Scientist: A helix in this STAS/SEC14 domain-containing protein from Polyangium presents a methionine, a flexible, greasy side chain, to a nanobody. I number both chains sequentially, without an antibody scheme.

The target is: MAGPTPGQRRQFGEQVAWTEAPNLFGMRLSGKVDGPSLGELVAYQVSFSAGKDHIFVLCDLSAVTGATIEARRVLQETRHTTAITHVCFGAKFTTRIFAEMVVRAARILGSSQPDMQILFFSTEAEARAYIAHARPPRRARRP

The starting nanobody is: QVQLQESGGGLVQPGGSLRLSCAASGTIANIEVVGWYRQAPGKERELVASIFNDGTIRYAESVEGRFTISRDNVKNTLYLQMNSLKPEDTAMYYCRDVWGDSWGQGTQVTVSS

Modelled complex:
């Protein structure tokens, strides 16, 4: 029997995060995302990712209406040492553009980070299906 | 603090074309993402086309294939070429820094027979 680990769900304002072993970090962002709530959520993500080569971040963006200037800064200033594949669903076009900016900022500012990917799906079921069959980014020598 | 000013709207028949312009007071290439929004009567503002500072372009599904965003860094101007216009494209159009917090006056596009 597999599923999310109970007791590893946290709420930061309207934002919800959870973990699913071994390497999935889930989040649901809602409303106008503020800096303090997002900062604490991202700190939880960073803690989960520590010591791992790769994680999936499953992002429910269906209820996002915006983000504050401070939330923008949190996203732009966060540093990662783990390869991350963001698997997002439910995003409106504007929200998708915002999420793409985050990935670009991480690549520019971090420069030393492994693969940073972002993918968009219409539904959670499609997003989870992708995760179930995906391979982590490879860092090994090519044939 | 780059200021953006819209122009080029008008009345056009279905199937027609218009080209909107957005003049910038500063260096438009320094804006991380700039784009065109529209607001139809009774609707929320929506982003329909965007261009990143690295030249990457994205379109909303409702306008893809019909609208073309472009940027002229020498003239410091953003454009929206709108082809195959439909009555549903009737709206006030705004150009804007996607991260910005203010709106210009916009330029009205009306598509009717």
């Amino acid at each position: 029997m597999a599923g999310p680990t109970p007791g590893q769900r946290r709420q930061f304002g309207e934002q919800v995060a959870w973990t699913e072993a071994p390497n999935l970090f889930g989040m649901r962002l809602s409303g106008k995302v503020d800096g303090p709530s997002l900062g604490e959520l991202v700190a939880y993500q960073v803690s989960f990712s520590a010591g791992k080569d790769h994680i999936f971040v499953l992002c429910d963006l269906s209820a996002v209406t915006g983000a504050t200037i401070e939330a923008r800064r949190v996203l732009q200033e966060t540093r990662h040492t783990t390869a991350i594949t963001h698997v997002c669903f439910g995003a409106k076009f504007t929200t998708r553009i915002f999420a793409e900016m985050v990935v670009r900022a991480a690549r520019i500012l971090g420069s030393s980070q492994p693969d940073m990917q972002i993918l968009f799906f219409s539904t959670e079921a499609e997003a989870r299906a992708y995760i179930a069959h995906a391979r982590p980014p490879r860092r090994a020598r090519r044939p | 603090q780059v200021q953006l000013q819209e122009s080029g709207g008008g009345l056009v028949q279905p199937g027609g074309s218009l080209r909107l312009s957005c003049a910038a007071s500063g260096t438009i290439a320094n804006i991380e993402v700039v784009g065109w929004y529209r607001q139809a009567p009774g609707k929320e503002r929506e982003l329909v086309a965007s261009i990143f500072n690295d030249g990457t372009i994205r379109y909303a599904e409702s306008v893809e294939g019909r609208f073309t965003i472009s940027r002229d860094n020498v003239k410091n101007t953003l454009y929206l070429q709108m082809n195959s216009l439909k009555p549903e494209d009737t709206a006030m159009y705004y150009c804007r820094d996607v991260w910005g917090d203010s709106w210009g006056q916009g330029t009205q596009v009306t598509v009717s027979s």

What surrounds that methionine?

Colleague: The target's Met101 forms a hydrophobic patch with Phe93 and Ile97, bordered by the polar Arg72, Gln76, Arg96, Glu100 and Arg104. All structures and outcomes here are computed, with each effect coming from comparing predicted interfaces rather than from measurement.

Scientist: What does Glu32→Leu + Ser50→Lys do to the nanobody?

Colleague: It is expected to reduce affinity sharply. In CDR1, Glu32 hydrogen-bonds to the target's Gln76 and touches Met101, while Ser50 in CDR2 grazes Phe93 and Ile97. The variant has no reliable pose, but lysine may fit poorly against that greasy patch.

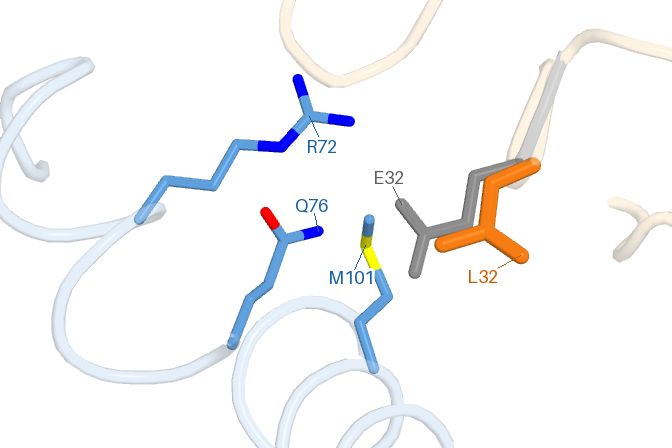
Glu32→Leu overlaid on the earlier pose near target Gln76 and Met101, with the old side chain gray, the new orange and target residues blue. Here and below, any dashes link polar atoms that lie close in one sampled model; the description keeps to bonds found in a majority of the models.

Scientist: And Val33→Ala + Ser50→Val?

Colleague: This pair is expected to enhance affinity and becomes the running best. Ala33 in CDR1 keeps the target's Met101 but gives up Ile97, which Val50 now packs against. That trade may improve the fit, though neither edit is isolated.

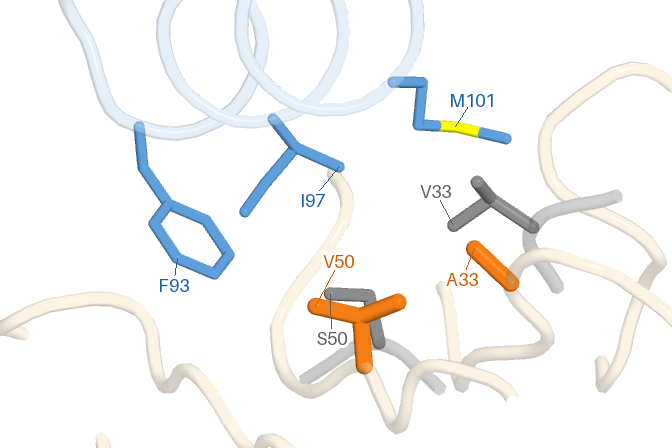
Val33→Ala + Ser50→Val beside target Phe93, Ile97 and Met101.

Scientist: From there, Ala33→Pro + Asp54→Glu?

Colleague: Affinity is expected to fall. Proline still touches the target's Met101, and glutamate preserves the CDR2 salt bridge to Arg104. However, the binder's Phe52 loses Ile97, suggesting a shift in how the loops sit.

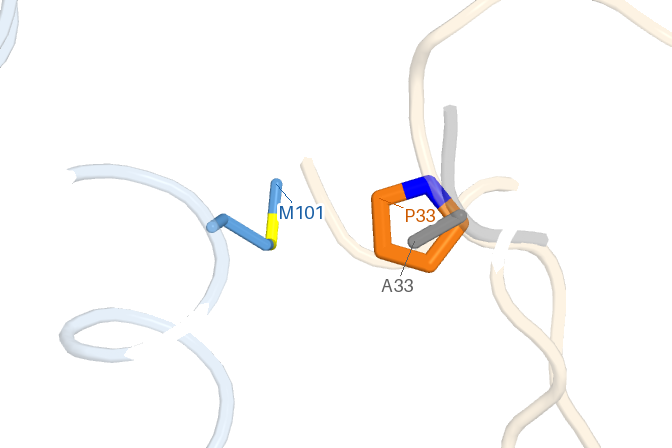
Ala33→Pro beside target Met101.

Scientist: What about Glu32→Arg + Ala33→Ser + Asp54→Tyr + Arg58→Asn?

Colleague: A large loss of affinity is expected, and no dependable pose emerges. The edits alter both CDR1 residues touching the target's Met101 and remove the salt bridges from Asp54 to target Arg104 and from Arg58 to target Glu100. Any of these could matter.

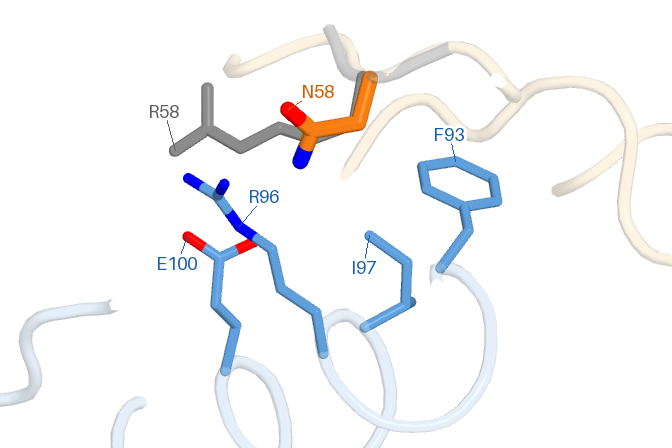
Arg58→Asn overlaid on the earlier pose near target Phe93, Arg96, Ile97 and Glu100.

Scientist: How does Phe52→Thr + Trp99→Tyr fare?

Colleague: It is expected to weaken binding greatly. Phe52 in CDR2 spans the target's Ile97, Glu100, Met101 and Arg104, while Trp99 in CDR3 lies against Arg72, Phe98 and Met101. The new pose is uncertain, but threonine seems too small to replace a ring.

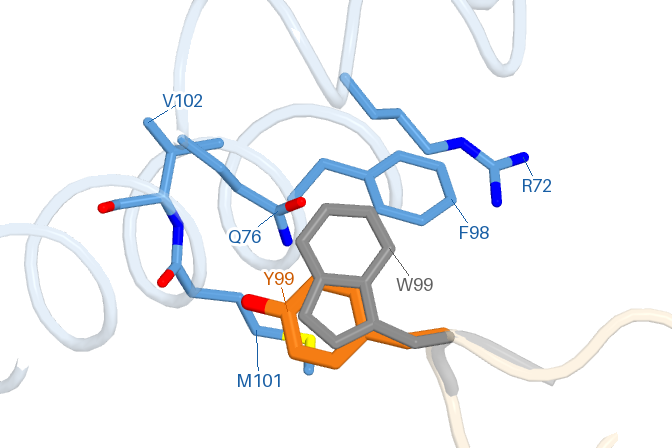
Trp99→Tyr overlaid on the earlier pose near target Arg72, Phe98 and Met101.

Scientist: Then Arg58→Ser + Trp99→Phe?

Colleague: Expected affinity drops steeply, with no trustworthy pose. Arg58 in CDR2 rests on the target's Phe93 and Ile97 and pairs with Glu100, despite nearby positive Arg96 and Arg104. Serine has neither its reach nor its charge, though the smaller ring at 99 may contribute.

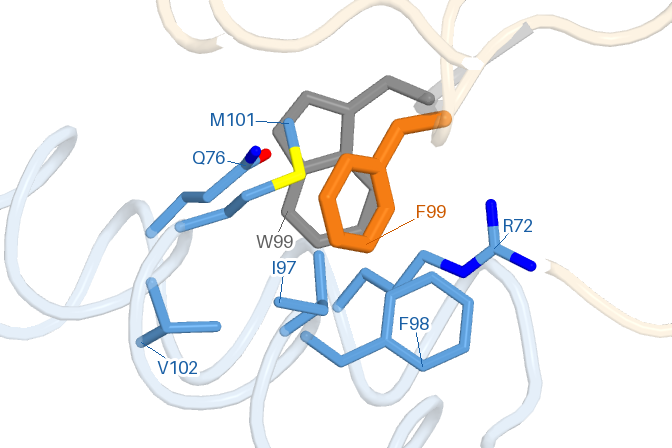
Trp99→Phe overlaid on the earlier pose near target Arg72, Phe98 and Met101.

Scientist: What happens with Phe52→Glu + Arg58→Tyr?

Colleague: The variant is expected to reduce affinity severely. It cannot be placed reliably, but on the old pose, glutamate would replace a ring with negative charge beside the target's Glu100, just as that residue loses its arginine partner.

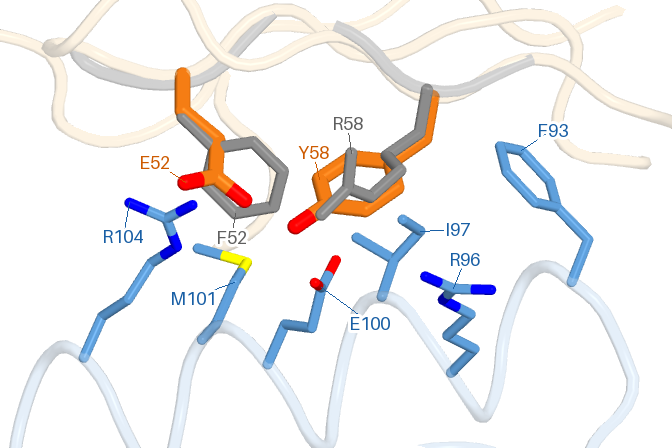
Phe52→Glu + Arg58→Tyr overlaid on the earlier pose near target Ile97, Glu100 and Arg104.

Scientist: And Glu32→Ile + Tyr59→Glu?

Colleague: Enhanced affinity is expected, making this the running best. Glu32 by now touches only the target's Met101, whereas isoleucine also reaches Ala105 and Ile108, plausibly a better match for that nonpolar stretch. Position 59 skims Phe93 either way. The binder's Arg58 also gains target Arg96, and Trp99 gains Gln76 and Ala105.

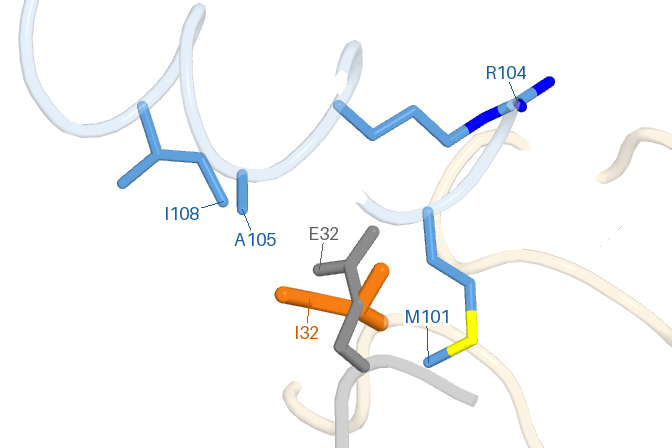
Glu32→Ile beside target Met101, Ala105 and Ile108.

Scientist: Building on that, Val50→Thr + Phe52→Leu?

Colleague: Binding is expected to be far weaker. Threonine keeps the target's Ile97, but leucine holds only Arg104, losing Ile97, Glu100 and Met101. The binder's Arg58 also slips off target Arg96. Hydrophobicity without a broad ring seems insufficient at 52.

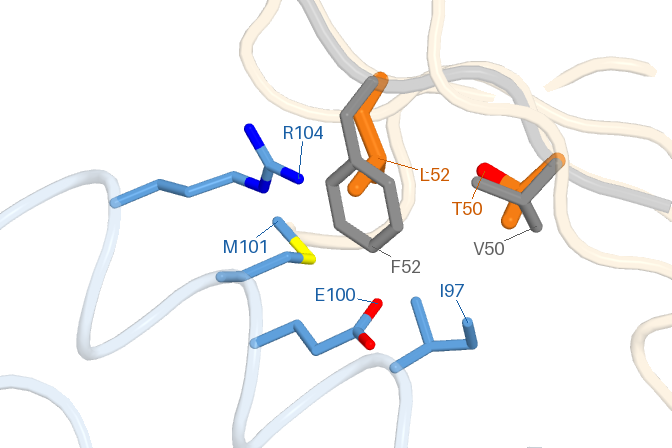
Val50→Thr + Phe52→Leu beside target Ile97, Glu100, Met101 and Arg104.

Scientist: What of Val50→Ser + Trp99→Phe?

Colleague: That is expected to reduce affinity. Serine still meets the target's Ile97. Phe99 keeps Phe98 and Met101 and gains packing and a backbone hydrogen bond with Arg72, but loses Gln76, Val102 and Ala105. The binder's Ile32 gains target Arg104 and its Val98 gains Ile97, so the contacts give no clear explanation.

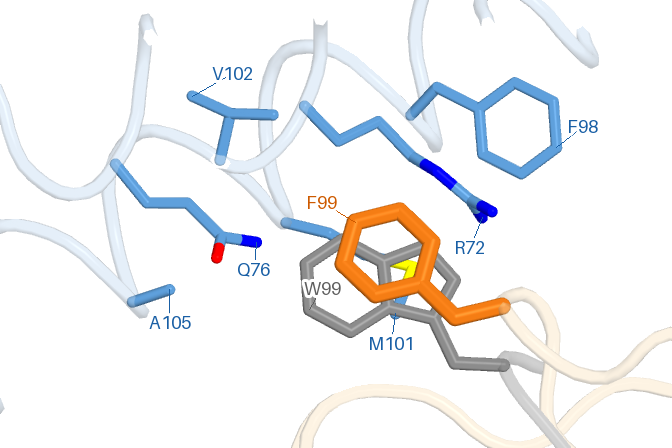
Trp99→Phe beside target Arg72, Gln76, Phe98 and Met101.

Scientist: How about Ala33→Val + Val50→Ala + Arg58→Asn + Glu59→Asp?

Colleague: The expected result is much lower affinity. Positions 33, 50 and 59 keep their contacts. Asn58 retains the target's Phe93 and Ile97 but loses Arg96 and the Glu100 salt bridge, and the binder's Trp99 leaves target Phe98. The missing charge pair is a plausible cause.

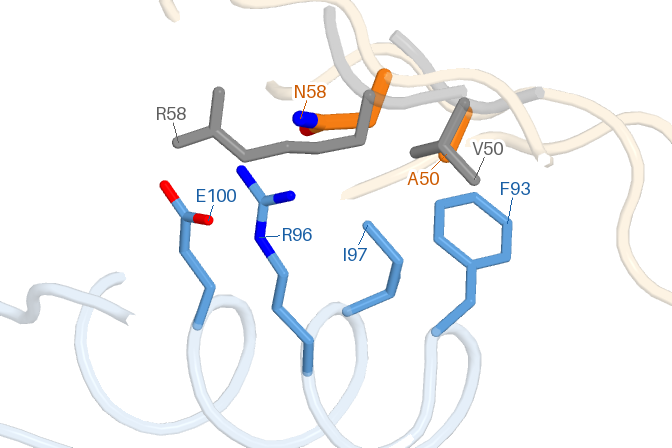
Val50→Ala + Arg58→Asn beside target Phe93, Arg96, Ile97 and Glu100.

Scientist: And Phe52→Leu + Asp54→Glu?

Colleague: Together they are expected to cut affinity heavily. Leucine again reaches only the target's Arg104. Glu54 keeps the salt bridge there, but the binder's Thr56 loses its hydrogen bond to that arginine, and Arg58 loses target Arg96. The bridge apparently cannot compensate.

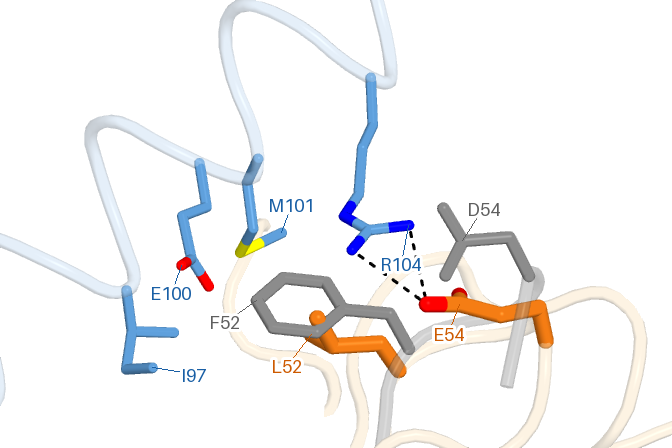
Phe52→Leu + Asp54→Glu beside target Ile97, Glu100, Met101 and Arg104.

Scientist: What does Ile32→Thr + Val50→Phe + Phe52→Tyr + Asp54→Trp give?

Colleague: A major reduction in affinity is expected, without a credible pose. Larger side chains may crowd the target's Ile97 and Arg104, the Asp54 charge disappears, and threonine offers Met101, Ala105 and Ile108 less nonpolar surface. Tyrosine alone cannot be judged from this.

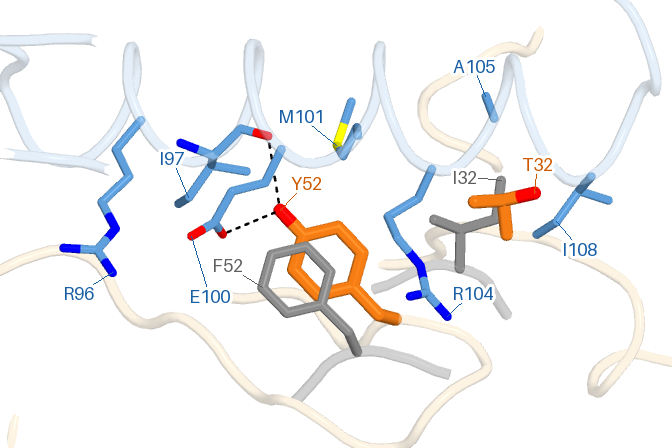
Ile32→Thr + Phe52→Tyr overlaid on the earlier pose near target Ile97, Met101, Arg104 and Ile108.

Scientist: And Phe52→Leu + Arg58→Pro?

Colleague: Affinity is expected to suffer badly. Leucine keeps just the target's Arg104, while proline touches Phe93 and Ile97 but loses Arg96 and cannot pair with Glu100. The binder's Thr56 loses its hydrogen bond too. CDR2 seems to lose much of its grip.

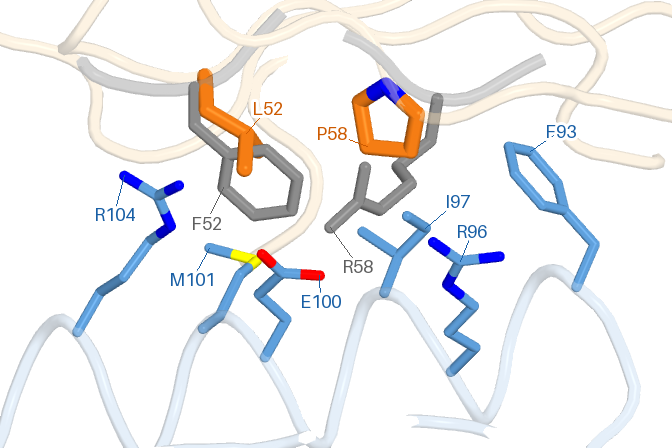
Phe52→Leu + Arg58→Pro beside target Phe93, Ile97, Glu100 and Arg104.

Scientist: What about Val50→Ser + Asn53→His + Thr56→Val + Trp99→Glu?

Colleague: These are expected to enhance affinity, giving a new running best. Glu99 gives up much of tryptophan's packing but keeps the target's Met101 and hydrogen-bonds to Gln76. In CDR2, His53 rests on the Arg104 that asparagine only brushed, and Asp54 adds packing there, while Val56 forfeits its hydrogen bond. Ser50 keeps target Ile97, which the binder's Val98 also gains. The new contacts may outweigh the losses, but no edit can be credited alone.

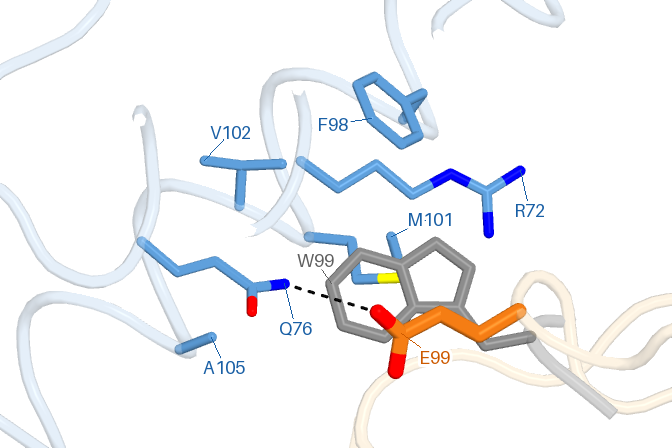
Trp99→Glu beside target Gln76, Phe98 and Met101.

Scientist: From that design, Ser50→Gln + Phe52→Leu + Asp54→Ser + Glu59→Asp?

Colleague: It is expected to reduce affinity drastically, and the pose is unresolved. The Phe52 ring and the Asp54 bridge to the target's Arg104 both go, while glutamine may crowd Ile97. Position 59 has only a glancing contact with Phe93 to lose.

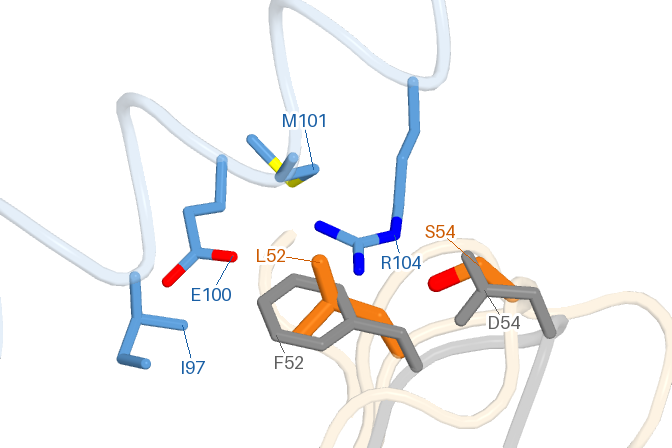
Phe52→Leu + Asp54→Ser overlaid on the earlier pose near target Ile97, Met101 and Arg104.

Scientist: Which design comes out best overall?

Colleague: The one carrying Glu32→Ile + Val33→Ala + Asn53→His + Thr56→Val + Tyr59→Glu + Trp99→Glu, with Ser50 restored. Its interface is confidently modelled, and it is expected to bind far more strongly than the start.

Its sequence is: QVQLQESGGGLVQPGGSLRLSCAASGTIANIIAVGWYRQAPGKERELVASIFHDGVIREAESVEGRFTISRDNVKNTLYLQMNSLKPEDTAMYYCRDVEGDSWGQGTQVTVSS

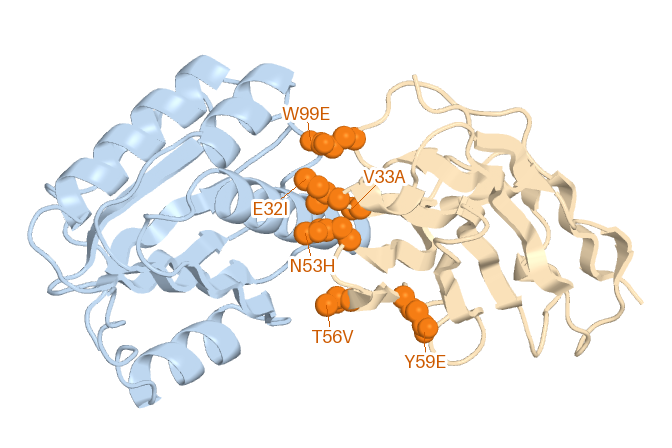
The final complex, with the target pale blue, the binder pale orange and side chains differing from the start as orange spheres.

Scientist: So what does this target want from a binder?

Colleague: The predictions favor covering its hydrophobic patch and pairing the charges alongside. That means phenylalanine at binder position 52 across the target's Ile97 and Met101, arginine at 58 for Glu100, and aspartate at 54, with His53 nearby, for Arg104. They favor isoleucine at 32 toward the target's Ala105 and Ile108, small side chains at 33 and 50, and the framework's Leu47 and Ala60 against target Phe93. Position 99 need not be aromatic, since a glutamate bonding to target Gln76 also serves.

Although edits always come in groups, the predictions argue against shrinking Phe52, removing the charge at 54 or 58, or putting a long or bulky side chain at 50.